# Fitting a nanobody to a DUF433 protein

We begin with a nanobody of 115 residues that has no reliably predicted way of sitting on its target, a DUF433 domain-containing protein from Nostocales. Every structure and every change in binding we discuss is computed, not measured at the bench.

Here is the target: MEPQLIQSSPEILSGTPVFYGTRVPVQTLIDYLKAGESASHTLRERLDDFLEDFPTVSRVQATAFLESLCCKNKYRS

And here is the starting nanobody: QVQLQESGGGLVQAGGSLRLSCAVSGIIVSRGPNYWYRQAPGKQRELVAIIFRKGRTRYADSAKGRFTISRDNTKNTVYLQMDNLKPEDTAVYYCNAFWGDDMYWGQGTQVTVSS

Residues are numbered sequentially along each chain, not by an antibody scheme. Each variant is built on the best design so far, our baseline, and compared with it.

## 1. Phenylalanine 98 to alanine

Our first replacement trims an aromatic ring from the binder's CDR3. Without a settled starting pose, we cannot say what Phe98 touches.

The predicted effect is positive, and this variant becomes the baseline. A pose emerges with Ala98 against the target's Phe54. Perhaps the larger ring crowds this spot, while a methyl group lets the surfaces meet.

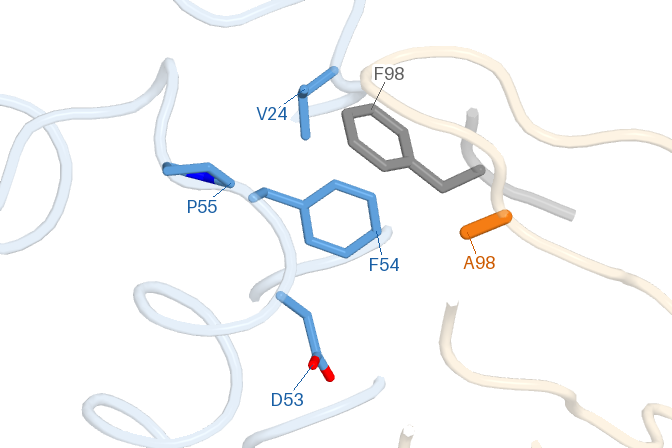
Phenylalanine 98 to alanine, with the old side chain gray, the new one orange, and target residues Val24, Asp53, Phe54 and Pro55 blue. Only one of the repeated predictions is pictured each time, with dashes for its possible hydrogen bonds; the text follows the consensus of the predictions, so the two can differ.

## 2. Arginine 58 to leucine

In CDR2, Arg58 rests on the target's Ala35 and Gly36 and forms salt bridges with its Glu45 and Asp49. It also lies near the target's positively charged Arg46.

Leucine is predicted to be tolerated, with little change either way, so the baseline stays. Leu58 keeps only the Ala35 contact. The binder's Asp61 and Lys64 gain hydrogen bonds to target Ser38, while its Tyr59 loses a backbone hydrogen bond with Gly36. Gains and losses may roughly cancel.

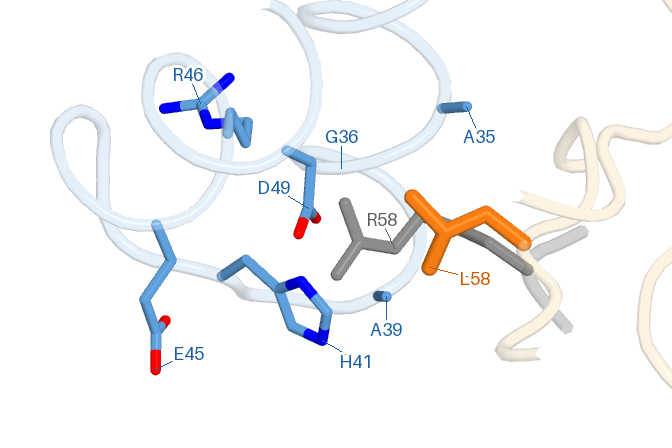
Arginine 58 to leucine, shown with target Ala35, Gly36, Glu45, Arg46 and Asp49.

## 3. Proline 33 to histidine and arginine 56 to lysine

Now two loops change together. Pro33 in CDR1 lies against the target's Asp53, and Arg56 in CDR2 pairs with the target's Asp49.

Predicted binding is weaker, and the nanobody loses its defined placement. Histidine may disturb the loop, or the shorter lysine may reach Asp49 less well; we cannot separate the two.

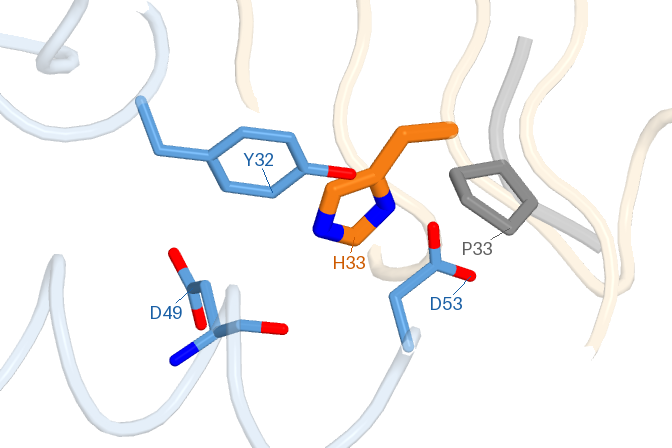
Proline 33 to histidine, beside target Tyr32, Asp49 and Asp53.

## 4. Methionine 103 to glutamate

Met103, in CDR3, leans on the target's Pro25 and Thr28. Glutamate has a similar reach but carries a negative charge.

This replacement is predicted to be damaging, and no dependable pose remains. A likely reason is the cost of stripping water from a carboxylate in a spot where neither neighbour offers an opposite charge.

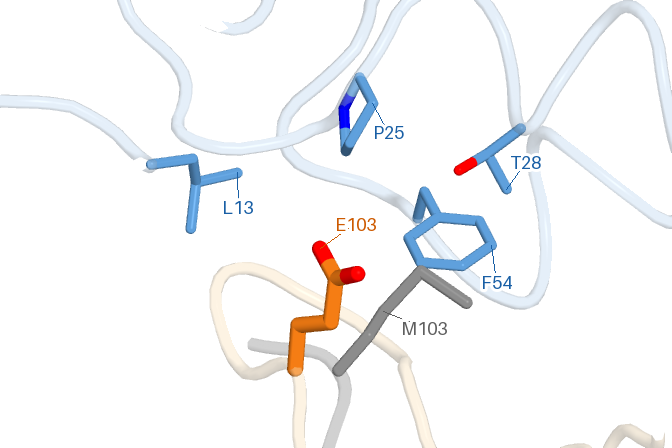
Methionine 103 to glutamate, among target Leu13, Pro25, Thr28 and Phe54.

## 5. Aspartate 101 to leucine

Asp101 in CDR3 nestles against the target's Arg23, Val24 and Thr56, with hydrogen bonds to Thr56 and the backbone of Arg23.

With leucine, predicted affinity falls and the placement becomes uncertain. Leucine branches much as aspartate does, but its side chain cannot form hydrogen bonds, which may explain the loss.

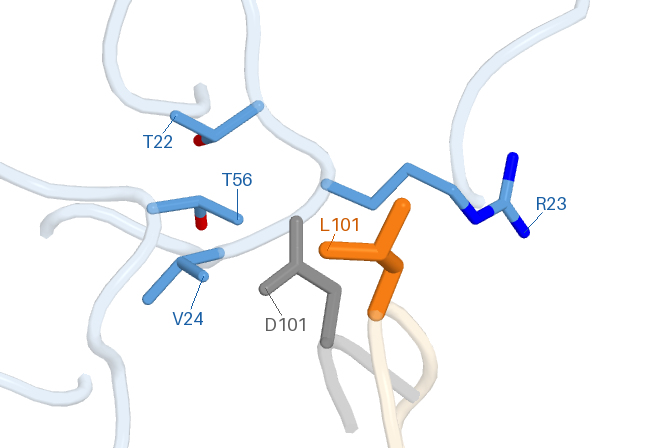
Aspartate 101 to leucine, with target Thr22, Arg23, Val24 and Thr56.

## 6. Arginine 58 to tyrosine

Back in CDR2, Arg58 still lies across the target's Ala35 and Gly36 and pairs with its Glu45 and Asp49.

Tyrosine is predicted to diminish binding, leaving no pose we can trust. Since leucine is tolerated here, losing the charge is probably not the whole story. The broad, rigid ring may simply fit less well.

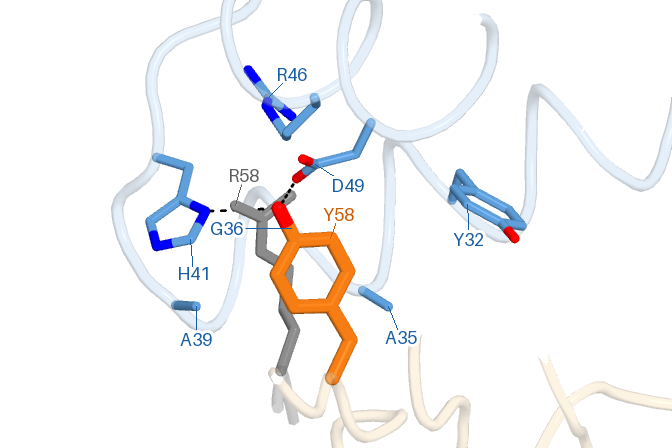
Arginine 58 to tyrosine, near target Tyr32, Ala35, Gly36, Arg46 and Asp49.

## 7. Phenylalanine 52 to lysine

Phe52, also in CDR2, sets its ring against the target's Tyr32, Asp49 and Asp53.

Predicted binding is far stronger with lysine, which joins Ala98 in the baseline. Lys52 lies along Asp49 and Asp53, forms salt bridges with them and with target Glu52, and donates a hydrogen bond to the Asp49 backbone. These acids cluster on a helix, so a positive charge plausibly suits them much better than a nonpolar ring.

The neighbours adjust too. Binder Arg58 gains a salt bridge with target Glu37 and is no longer close to target Arg46. Binder Lys64 meets target Gly36, and binder Arg56 gives up its bridge to Asp49.

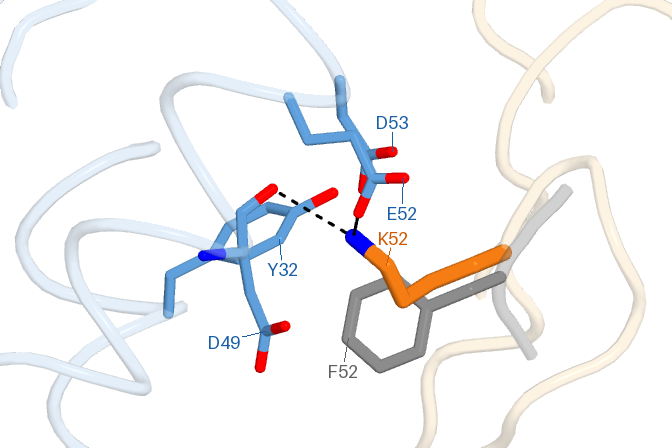
Phenylalanine 52 to lysine, with target Tyr32, Asp49, Glu52 and Asp53.

## 8. Proline 33 to tyrosine

The binder's Pro33 touches target Asp53, which is now also a partner of binder Lys52.

The predicted effect is strongly negative, and the complex has no clear arrangement. Tyrosine adds bulk and removes proline's restraint on the backbone, and either could unsettle CDR1.

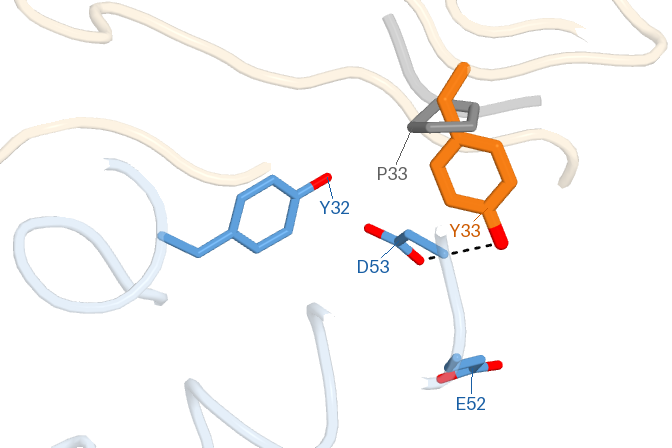
Proline 33 to tyrosine, beside target Tyr32, Glu52 and Asp53.

## 9. Isoleucine 50 to leucine and glycine 100 to asparagine

Ile50 in CDR2 presses on the target's Tyr32, while Gly100 in CDR3 only grazes the target's Phe54.

Together, the replacements are predicted to diminish binding. Leu50 still meets Tyr32, and Asn100 finds no lasting partner. Binder Asp101 loses its hold on target Arg23, although binder Asp102 now rests on that residue and binder Met103 on target Pro25. Removing a flexible glycine may reshape CDR3, but Leu50 could share the blame.

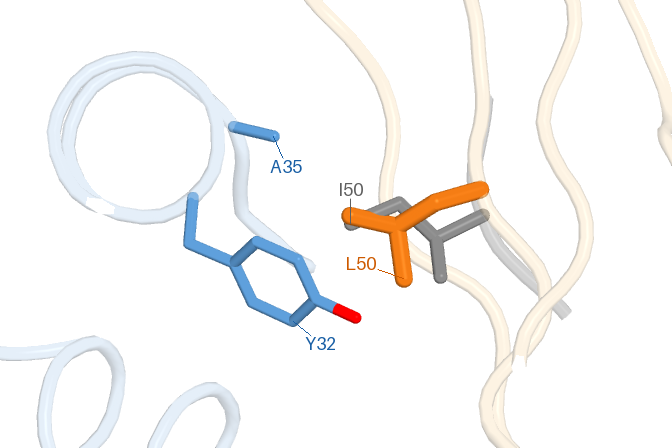
Isoleucine 50 to leucine, with target Tyr32 and Ala35.

## 10. Tyrosine 35 to glutamate and aspartate 101 to glutamate

Tyr35 in CDR1 lies against the target's Tyr32 and hydrogen-bonds to it. Binder Asp101 holds the target's Arg23, Val24 and Thr56.

Predicted affinity falls sharply, and we can no longer place the nanobody reliably. Trading an aromatic contact for a charge could be costly, as could lengthening the acid in CDR3. This variant alone cannot divide the effect between them.

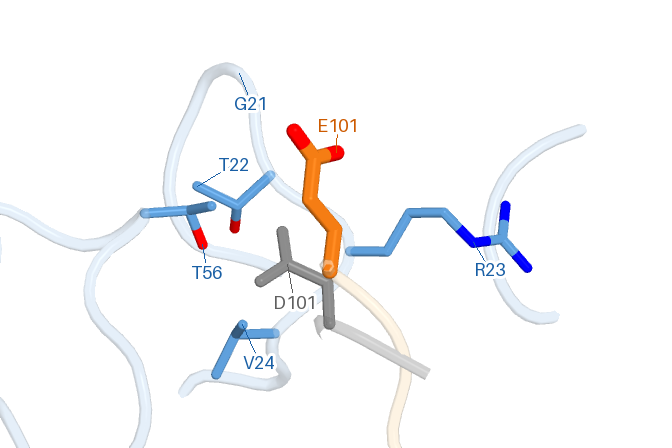
Aspartate 101 to glutamate, among target Gly21, Thr22, Arg23, Val24 and Thr56.

## 11. Aspartate 101 to arginine

Here the charge reverses at binder Asp101, which accepts hydrogen bonds from the target's Thr56 and Arg23 backbone.

The reversal is predicted to be damaging. Arg101 merely brushes the target's Gly21, Thr22, Arg23 and Thr56, though binder Met103 gains contact with target Pro25. Arginine is long and donates hydrogen bonds, so it probably cannot stand in for a short acceptor.

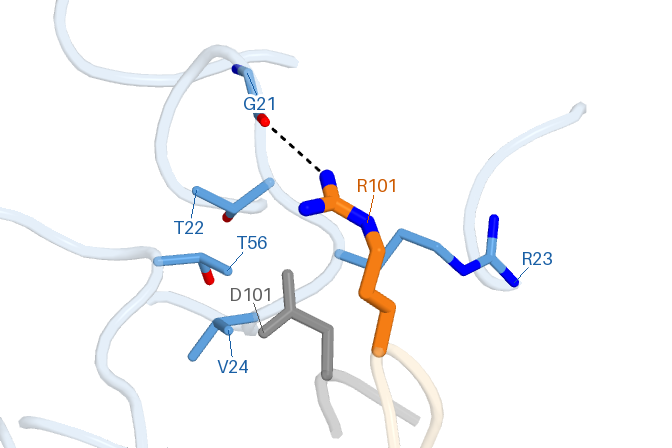
Aspartate 101 to arginine, with target Gly21, Thr22, Arg23, Val24 and Thr56.

## 12. Proline 33 to threonine

This time a small polar residue takes the place of Pro33, the CDR1 contact with target Asp53.

Predicted binding is much weaker. Yet Thr33 still touches Asp53, so the contacts do not explain the result. With histidine, tyrosine and threonine all appearing in losing variants, we might infer that proline matters for the shape it gives the loop.

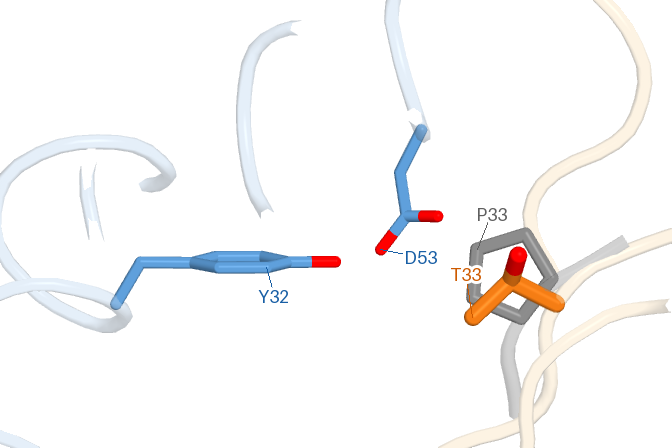
Proline 33 to threonine, next to target Tyr32 and Asp53.

## 13. Lysine 52 to serine and methionine 103 to leucine

Binder Lys52 engages the target's Asp49, Glu52 and Asp53. In this baseline, binder Met103 sits on the target's Thr28 and Phe54.

For this pair, the predicted effect is negative. Ser52 hardly reaches Asp53, while Leu103 contacts target Pro25 and Phe54. The binder's Lys54 and Arg56 pick up salt bridges to Glu52 and Asp49 respectively, and its Pro33 meets Phe54. Those contacts may only partly make up for the missing lysine, though leucine's own effect is unknown.

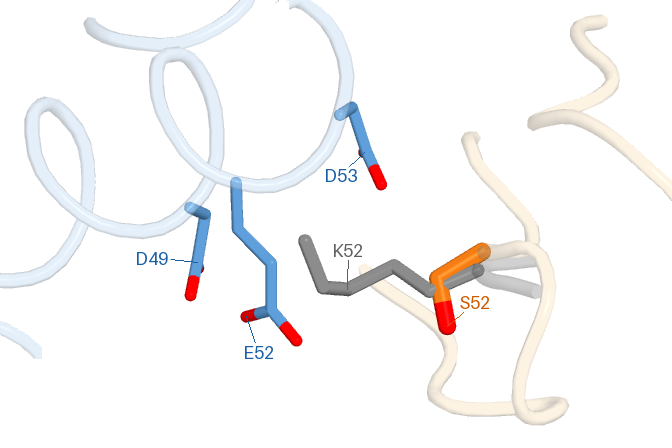
Lysine 52 to serine, with target Asp49, Glu52 and Asp53.

## 14. Aspartate 101 to glutamate

Now glutamate comes alone. It keeps the charge of binder Asp101 and adds a methylene group to the side chain touching target Arg23, Val24 and Thr56.

Predicted affinity falls. Glu101 retains the hydrogen bonds and packing and even adds target Thr22, so the contacts offer no explanation. Possibly the longer chain pays in strain or lost flexibility to reach the same partners.

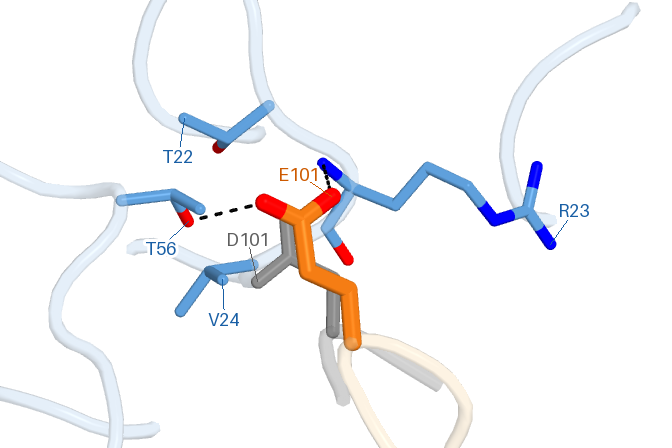
Aspartate 101 to glutamate, beside target Thr22, Arg23, Val24 and Thr56.

## 15. Arginine 58 to leucine and tryptophan 99 to aspartate

Binder Arg58 now touches the target's Ala35, Gly36, Glu37 and His41, with salt bridges to Glu37 and Asp49. Trp99 in CDR3 has no consistent contact with the target.

The combination is predicted to be advantageous, and both replacements enter the baseline. Leu58 fits against target Tyr32, Gly36, Glu37 and Asp49, and binder Arg56 regains its bridge to Asp49. Asp99 finds no stable partner, and binder Asp101 loses its hydrogen bond to the target's Arg23 backbone.

Leucine alone makes little difference in variant 2. The gain could therefore come from Asp99, from leucine fitting better now that Lys52 is present, or from both.

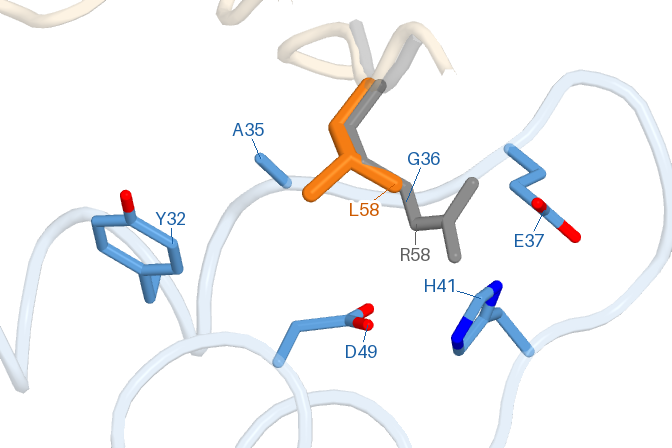
Arginine 58 to leucine, among target Tyr32, Ala35, Gly36, Glu37, His41 and Asp49.

## 16. Aspartate 102 to asparagine

Asp102 in CDR3 forms a salt bridge with the target's Arg23. Asparagine keeps the shape and drops the charge.

Predicted binding is essentially unchanged, so the baseline keeps aspartate. Asn102 hydrogen-bonds to Arg23, and binder Arg56 gains packing against target Glu37. A neutral polar partner seems sufficient here.

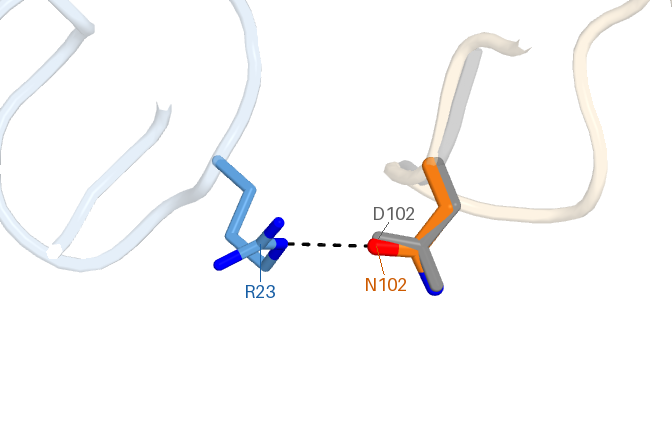
Aspartate 102 to asparagine, with target Arg23.

## What this target wants from a binder

The best design is variant 15, carrying Ala98, Lys52, Leu58 and Asp99. Its predicted binding is far stronger than that of the starting nanobody, and its modelled interface is well defined.

Its sequence is: QVQLQESGGGLVQAGGSLRLSCAVSGIIVSRGPNYWYRQAPGKQRELVAIIKRKGRTLYADSAKGRFTISRDNTKNTVYLQMDNLKPEDTAVYYCNAADGDDMYWGQGTQVTVSS

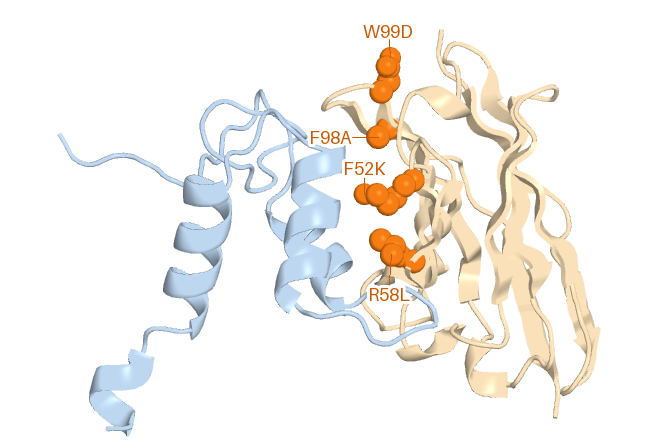
The whole final complex, with the target pale blue, the binder pale orange, and side chains that differ from the start as orange spheres.

Above all, the predictions favor lysine at binder position 52, facing the target's acidic Asp49, Glu52 and Asp53. Binder Arg56 adds bridges to target Glu37 and Asp49. Against target Phe54, they favor a small side chain at binder position 98, with the nonpolar Met103 alongside.

Around target Tyr32, the favored design places Tyr35, Ile50 and Leu58. Its framework residues Tyr37 and Leu47 meet target Asp31, and its Tyr59 backbone bonds to target Gly36, though no variant tests those positions. In CDR3, the predictions prefer a short aspartate at 101, beside target Thr56, and accept either aspartate or asparagine at 102.

They argue against replacing the binder's Pro33, placing an aromatic ring at 52, 58 or 98, putting an acid at 103, or lengthening Asp101. And as Thr33 and Glu101 show us, keeping a contact does not guarantee keeping the predicted affinity.